Scientist: A lysine stands on one strand of our target, ketopantoate hydroxymethyltransferase from Paenibacillus, among loops and hydrophobic side chains. The binder is a nanobody, and both chains are numbered sequentially.

The target sequence, possibly a single domain, is: MITSAFKNELAEYTAGRITKVSLNSGAYVITAFTVKQVDNGTVTLNYLIPLGAVATVNRVEVKSSTVTISDHPVSIPIATDTLIVQVISVEE

The starting binder is: QVQLVESGGGLVQAGGSLRLSCAASGFTFSSNIMWWYRQAPGKEREWVAAIVADGSQTWYADSVKGRFTISRDNAKNTVYLQMNSLKPEDTAVYYCNVDVQRGPDDADNYWGQGTQVTVSA

Co-folded model of the target and the binder:
């Protein structure tokens, strides 16, 4: 199985590939992050969604320049500028 | 086109203060979150502070909370970073930053050229 040390190396690679977060299939795009760091084989990604970007976030895609890294349906109403904390784990 | 120009950096003794400015043009400043980042020698660029479009909410990295204050003047298209109680570990090039939406799944991220802050012991 994949060792903890190698999981952390994969997480570092993943963090280095992330260039943007796309909300609602591209309706709003975030490229500025308050946190992008790796701890214990996971990537923590924090970003702000401004009021008015979308009324409700229904899809979050984390992307590199070439591929979608993660893709999740959600239901997050945006009634004020909102801080999102997102954790991405590399799993076997 | 979009320009971000930082100023106000310099050499300062530990415990001192500096105020950075970032003059912005080429986009609707009053509609965008503005950001400060910094990059110390040999380290990755790290986020420092953010301020929402109307200035009503601010966020700070833990390492600078209580010492740094971000503000903006939408009439002057300028974002500021007041840095107090400076420490040698605050030594870095400081950058302002903005995301500008261009269309579906398309945004451009802009950085200024940076301003050097050096804090001596």
């Amino acid at each position: 199985m994949i060792t903890s040390a190698f999981k952390n190396e994969l997480a570092e690679y993943t963090a280095g590939r992330i260039t943007k977060v796309s909300l609602n299939s591209g309706a709003y795009v975030i490229t500025a992050f308050t946190v992008k760091q790796v701890d214990n084989g996971t990537v923590t990604l924090n970003y702000l969604i401004p009021l008015g970007a979308v009324a409700t976030v229904n899809r979050v895609e984390v992307k590199s320049s070439t591929v979608t890294i993660s893709d999740h349906p959600v239901s997050i109403p945006i009634a004020t500028d909102t801080l999102i904390v997102q954790v991405i784990s590399v799993e076997e | 086109q979009v320009q971000l120009v930082e100023s106000g950096g310099g050499l300062v003794q530990a415990g001192g203060s500096l105020r950075l400015s970032c003059a912005a043009s080429g986009f609707t400043f009053s509609s965008n979150i503005m950001w400060w980042y910094r990059q110390a020698p040999g380290k990755e660029r790290e986020w420092v502070a953010a301020i929402v479009a109307d200035g009503s909410q601010t966020w700070y990295a833990d390492s600078v909370k209580g010492r740094f204050t971000i503000s903006r003047d939408n009439a002057k298209n300028t974002v500021y970073l007041q840095m107090n109680s400076l420490k040698p570990e605050d030594t870095a090039v400081y950058y302002c930053n903005v995301d500008v939406q261009r269309g579906p799944d398309d945004a451009d991220n802009y950085w200024g050229q940076g301003t050097q802050v050096t804090v001596s012991a």

Colleague: Every structure and binding effect here is computed, not measured. The starting binder has no reliably modelled pose, and it serves as the current lead until a design beats it.

Scientist: Were the binder to carry A50N+Q101R, how would it fare?

Colleague: Likely worse. The swaps add a polar amide to CDR2 and a positive charge to CDR3. Neither version docks convincingly, so contacts can't say why.

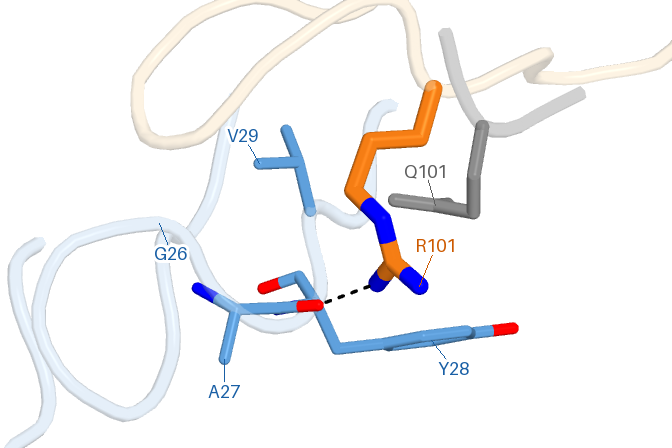
Binder swap Q101R near target G26, A27, Y28 and V29, with the old side chain gray, the new one orange and the target's residues blue. Dashes in these pictures mark polar contacts in a single prediction; some don't hold up in repeat predictions, and the text doesn't count them.

Scientist: Does D105T reduce affinity?

Colleague: Yes, it is predicted to. CDR3 gives up a negative charge for a small, branched alcohol, but the placement stays too uncertain to identify a lost partner.

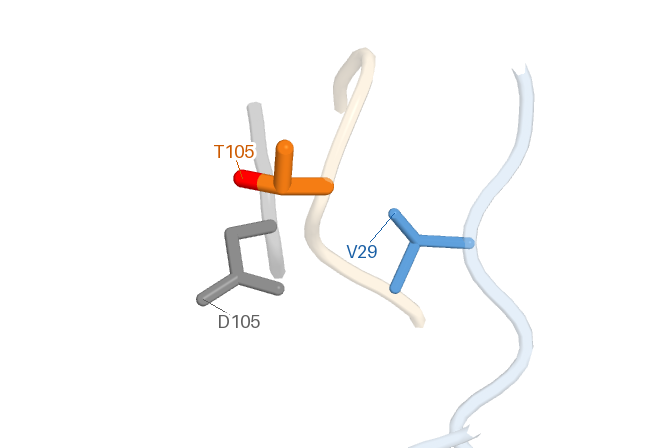
D105T near target V29, with the old binder laid onto the new pose.

Scientist: Verdict on I33Y+V52T?

Colleague: Detrimental, by prediction. Aliphatic side chains in CDR1 and CDR2 become hydroxyl-bearing ones, and there is still no dependable pose to interpret.

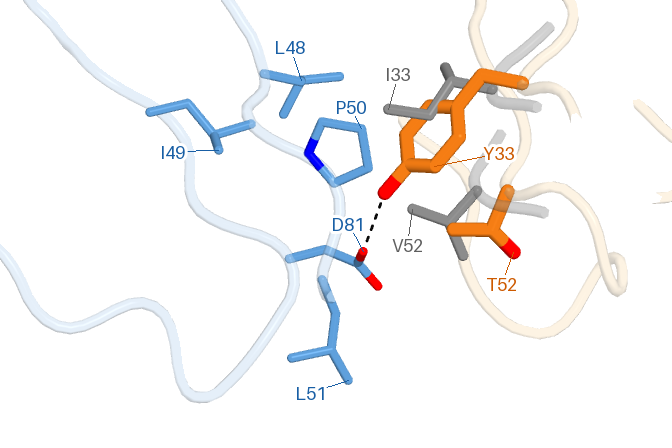
I33Y+V52T near target L48, I49, P50, L51 and D81.

Scientist: Does V52F reduce binding?

Colleague: Yes, in the model. This keeps the CDR2 position hydrophobic and enlarges it, yet the binder remains unsettled.

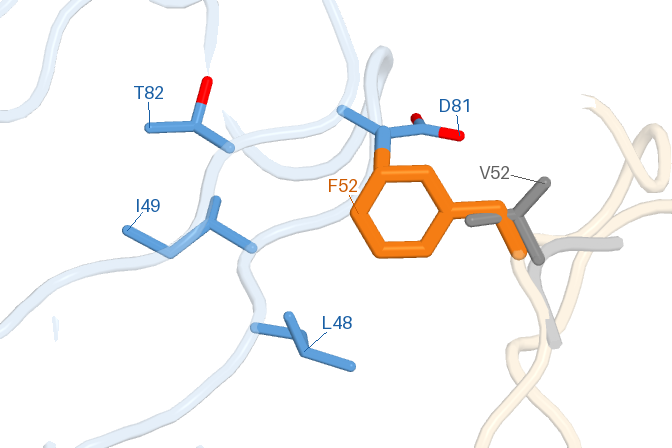
V52F near target L48, I49, D81 and T82.

Scientist: After W35N+Q57S, does the binder attach better?

Colleague: Yes, it is expected to, and a defined pose appears. In CDR1, N35 just grazes target A32. In CDR2, S57 rests against target D81 and hydrogen-bonds to it, a natural pairing for a hydroxyl and an acid. Either swap could be responsible, and both enter the current lead.

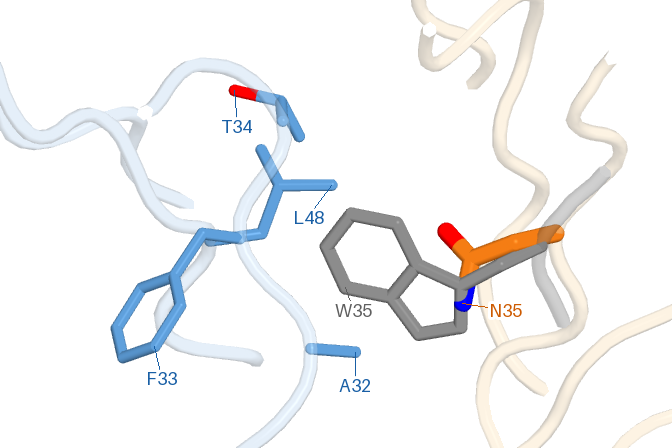
W35N near target A32, F33, T34 and L48.

Scientist: Does S57K+D105G+A107G make it stickier?

Colleague: No, it is predicted to be far less sticky, and the pose dissolves. In the current lead, binder D105 forms salt bridges with target K20 and K63 and hydrogen-bonds to S22, while backbone bonds link it to K20 and G26. Glycine has no carboxylate to offer those lysines. Binder A107 also gives up the methyl that lies against target V29, and the serine that bonds to D81 is gone. The blame can't be divided.

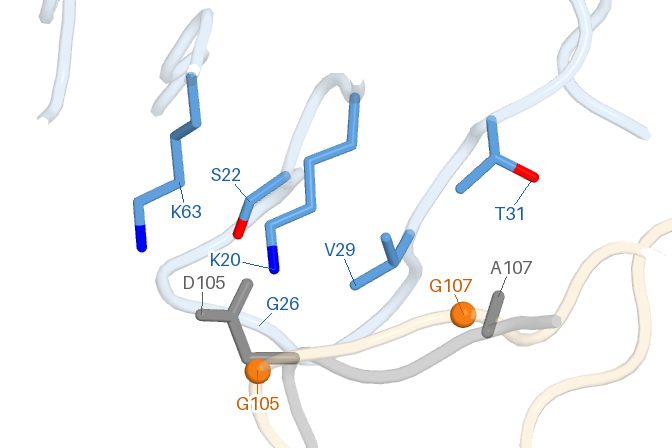
D105G+A107G near target K20, S22, G26, V29, T31 and K63.

Scientist: How would W59Q+Q101Y fare against the current lead?

Colleague: Likely far worse, with no trustworthy pose. Binder W59, in CDR2, covers target L48 and L83, a greasy surface that glutamine is poorly suited to bury. Binder Q101 leans on target Y28 and hydrogen-bonds to the V29 backbone, an arrangement that a rigid tyrosine may not reproduce.

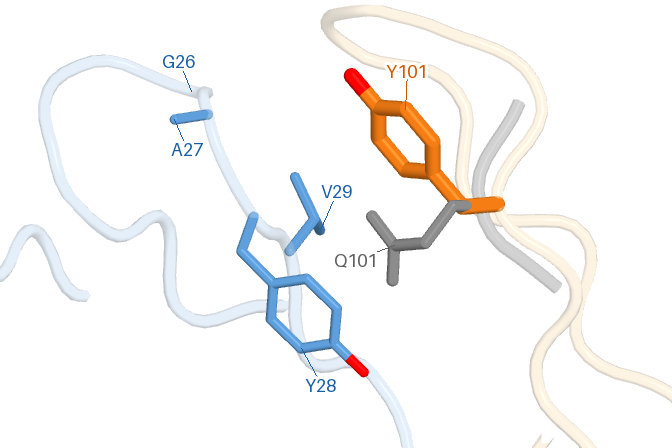
Q101Y near target G26, A27, Y28 and V29, with the variant laid onto the earlier design's pose.

Scientist: Does I33P+D99E lower affinity?

Colleague: Yes, computed affinity falls and the docking becomes uncertain. Binder I33 makes a nonpolar contact with target P50, and proline could distort the backbone there. In CDR3, D99 hydrogen-bonds to target T31 and the backbone of T31 and A32. Glutamate keeps the charge, but its extra carbon may overshoot those partners.

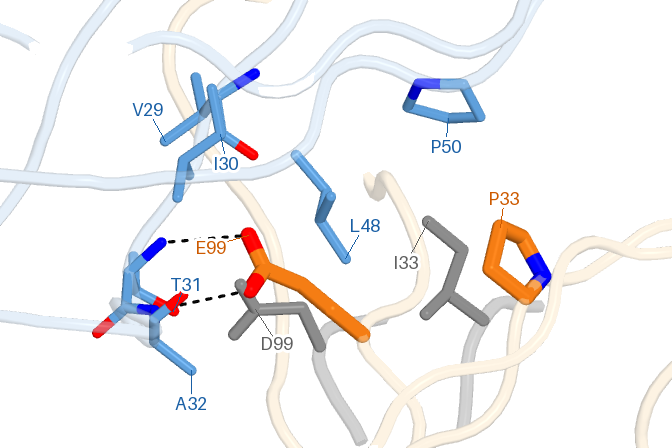
I33P+D99E near target V29, I30, T31, A32, L48 and P50.

Scientist: What's the verdict on W59S+D105E?

Colleague: Strongly detrimental in the prediction, which no longer places the binder reliably. Serine is too small to replace tryptophan over target L48 and L83. Glutamate could still attract K20 and K63, though perhaps not while also bonding to S22. Either change might account for the drop.

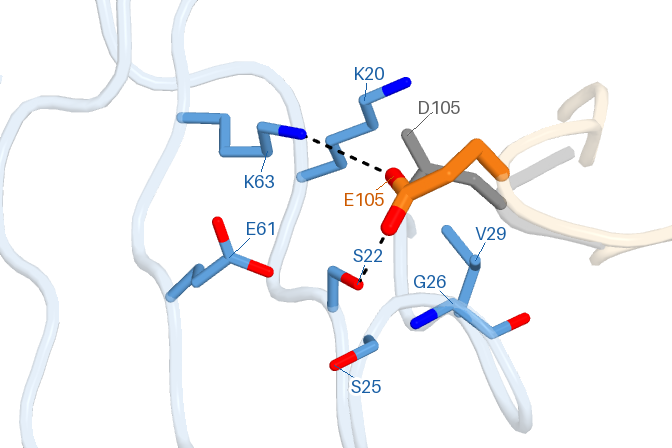
D105E near target K20, S22, S25, G26, V29, E61 and K63.

Scientist: Does D106S reduce binding?

Colleague: No, predicted binding increases, and the current lead takes it on. Both side chains at this CDR3 position only brush target V29, and binder W59 actually loses its contact with L83, so the contacts don't explain the gain. Removing a charge that has no partner on the target may help.

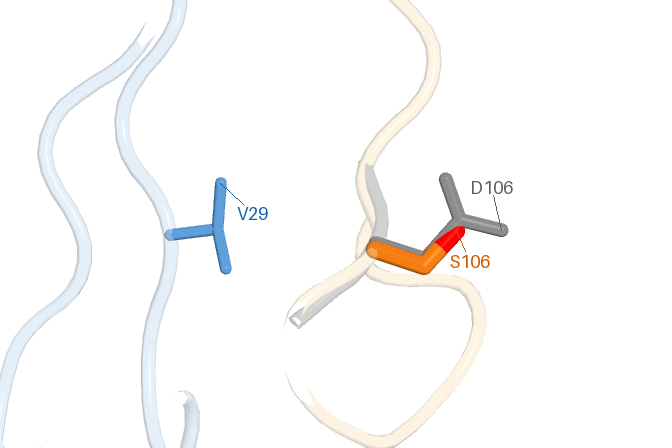
D106S near target V29.

Scientist: With Q101W+P104L, does it attach better?

Colleague: No, it is modelled to attach much less well, without a settled pose. Binder Q101 lies against target Y28 and V29, and tryptophan removes the amide that bonds to the V29 backbone. P104, also in CDR3, only skims target G26, but leucine could alter the loop's shape. This is another aromatic at 101 faring badly, again with a companion swap.

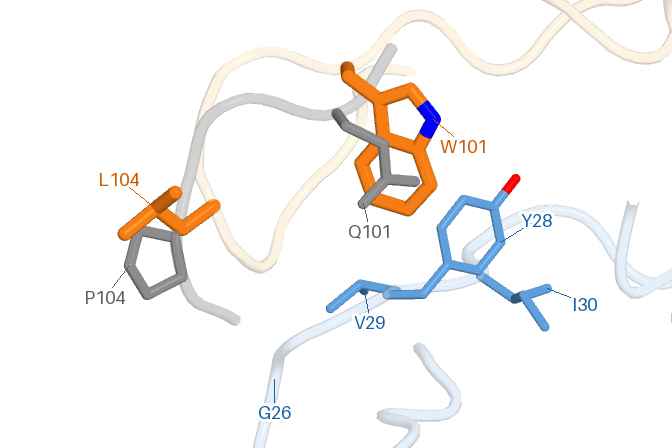
Q101W+P104L near target G26, Y28, V29 and I30.

Scientist: Is it stickier with A50Y+G103H?

Colleague: No, far less sticky by prediction, and the placement turns unreliable. Binder A50 is in faint contact with target L48, as G103 is with G26. Slight contact needn't mean spare room: the rings may crowd the interface, or CDR3 may need glycine's flexibility.

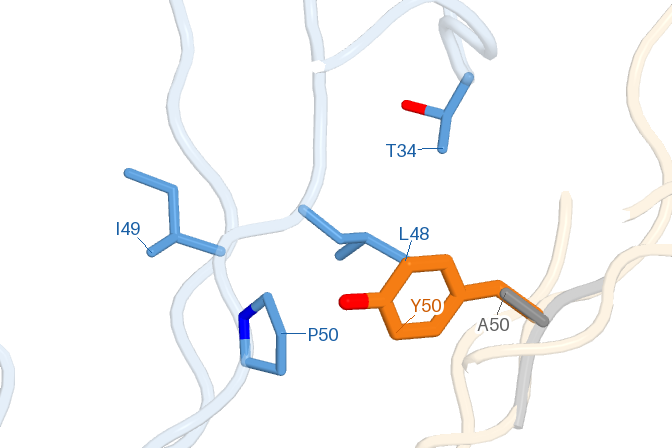
A50Y near target T34, L48, I49 and P50, with the variant laid onto the earlier design's pose.

Scientist: Were it to carry N35G+D105E, how would it compare?

Colleague: Likely much worse. The binder adopts a different pose, where neither new residue keeps a steady hold on the target. Binder N35 has only its light touch on A32 to lose, whereas D105 has the whole network around K20, S22, G26 and K63. I suspect the longer acid, though glycine could also destabilize the nanobody's strand.

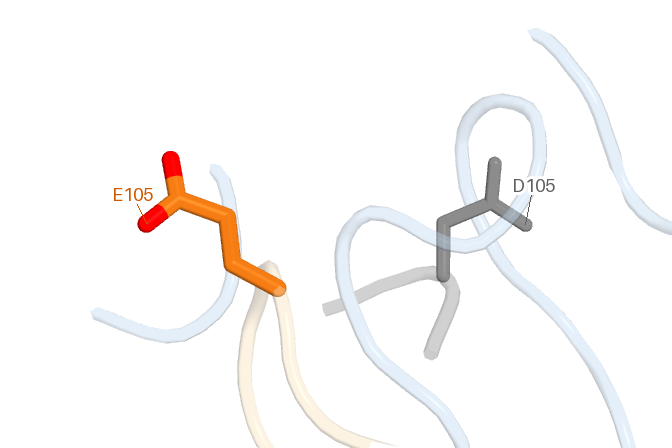
D105E, with the old binder laid onto the new pose and no target residue close enough to draw.

Scientist: Does A53P+P104K reduce affinity?

Colleague: No, it raises the predicted affinity, and both swaps join the current lead. In CDR2, P53 just reaches target P50, where alanine has no lasting contact. K104 settles against target G26, which proline only skims. No salt bridge appears, so closer fit or loop shape is a likelier reason than charge.

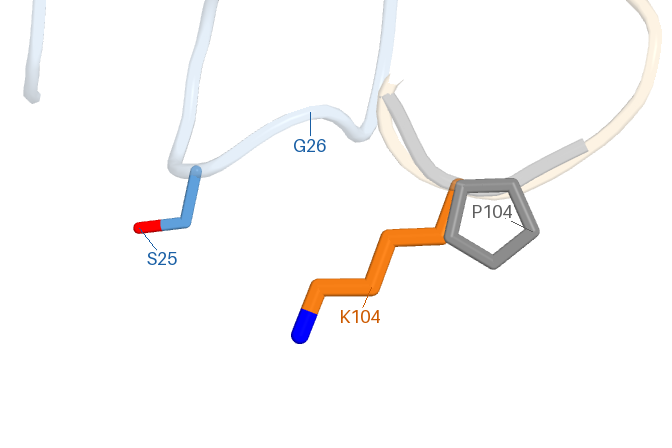
P104K near target S25 and G26.

Scientist: Verdict on N35W+V52G+S57R?

Colleague: Detrimental, as computed, despite new contacts. Binder W35 lies against target A32, T34 and L48, so tryptophan can fit here, and P53 presses closer to P50. But losing V52's side chain leaves that position hardly touching target D81. R57 bonds to target T80 and the D81 backbone, without the salt bridge you might expect. The lost valine or serine may outweigh the added packing.

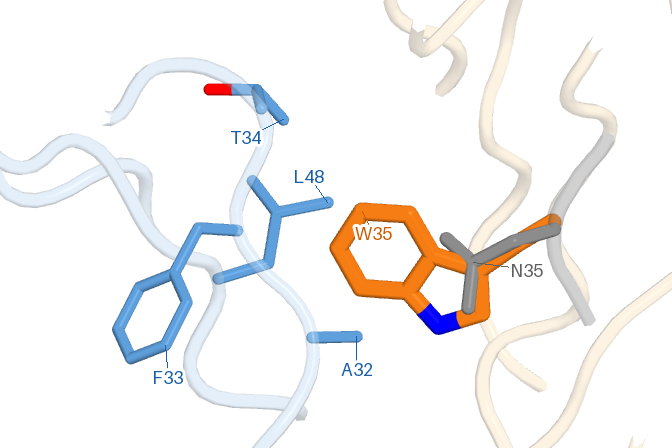
N35W near target A32, F33, T34 and L48.

Scientist: Does D54G+G55R+S56E weaken binding?

Colleague: No, modelled binding strengthens, and this becomes the current lead. Binder D54 sits close to target D81, acid beside acid, so glycine plausibly relieves repulsion. None of the new CDR2 residues touches the target consistently. Nearby, binder V52 gains packing on P50, while S57 loses its packing on D81 but keeps the hydrogen bond. The credit belongs to the set.

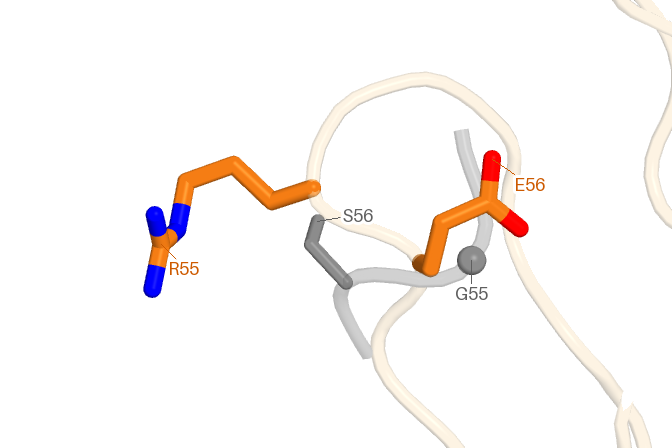
G55R+S56E, with the old binder laid onto the new pose and no target residue close enough to draw.

Scientist: After W59Y+D105Y, does it attach better?

Colleague: No, it is expected to attach far less well. Binder Y59 keeps target L48 and bonds to the D81 backbone, but loses tryptophan's packing on D81 and L83. Y105 retains the backbone bonds, spreads over target S22, S25, G26, E61 and K63, and hydrogen-bonds to E61. Yet the salt bridges and the S22 bond vanish. Broader contact apparently can't make up for what these positions lose.

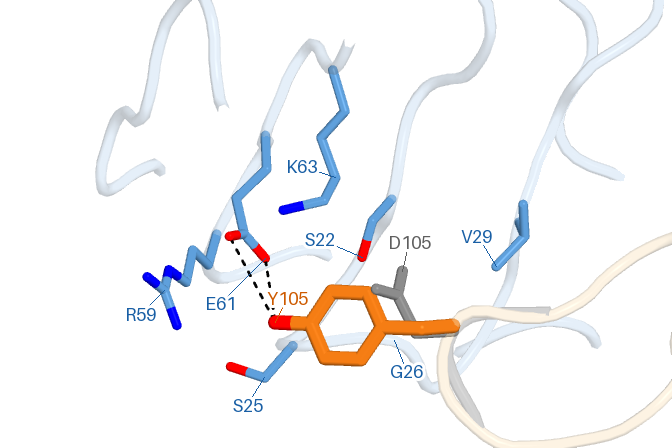
D105Y near target S22, S25, G26, V29, R59, E61 and K63.

Scientist: Does S57R+K104Y make it stickier?

Colleague: No, less sticky, the model says. Binder Y104 adds contact with target S25 and a hydrogen bond to its backbone, but R57 trades serine's bond to D81 for one to T80. Packing on target P50 passes from binder V52 to P53. Every design that replaces S57 with a long basic residue falls back, which suggests serine suits D81, though that swap is never isolated.

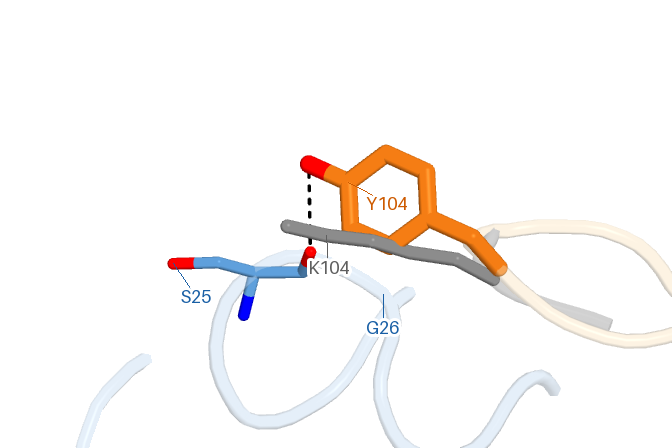
K104Y near target S25 and G26.

Scientist: Which design comes out best overall?

Colleague: The one carrying W35N+A53P+D54G+G55R+S56E+Q57S+P104K+D106S. It is predicted to bind far better than the start, with a confidently modelled interface.

Its sequence is: QVQLVESGGGLVQAGGSLRLSCAASGFTFSSNIMNWYRQAPGKEREWVAAIVPGRESTWYADSVKGRFTISRDNAKNTVYLQMNSLKPEDTAVYYCNVDVQRGKDSADNYWGQGTQVTVSA

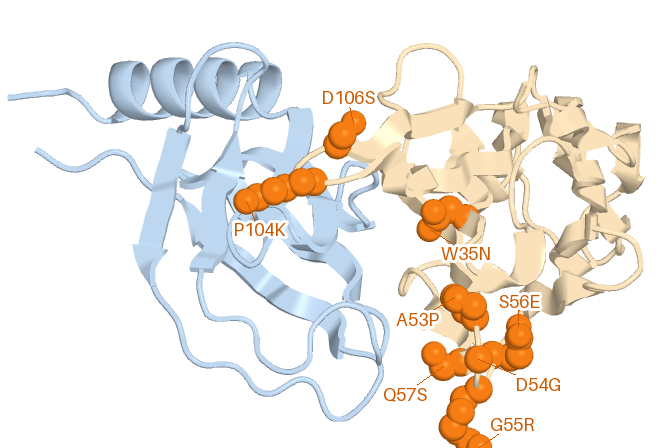
The whole final complex, with the target pale blue, the binder pale orange and side chains that differ from the start as orange spheres.

Scientist: So what does this target want from a binder?

Colleague: In CDR3, the predictions favor short acids: D105 for target K20, K63 and S22, and D99 for T31 and A32. They favor Q101's amide at the V29 backbone, supported by K104 on G26, A107 on V29 and N109 bonding to T31, with a neutral serine at 106.

Elsewhere, they favor W59's broad ring over target L48 and L83, aliphatic I33 and V52 against P50, and S57's hydroxyl at D81. The framework contributes too, with binder Y37 bonding to the F33 backbone and W47 resting on T34.

They disfavor lengthening or neutralizing D105, lengthening D99, shrinking W59, rings at 50, 101 or 103, long basic residues at 57, and an acid at 54 beside target D81. Most of those lessons come from combined swaps, so they are tentative for any single position.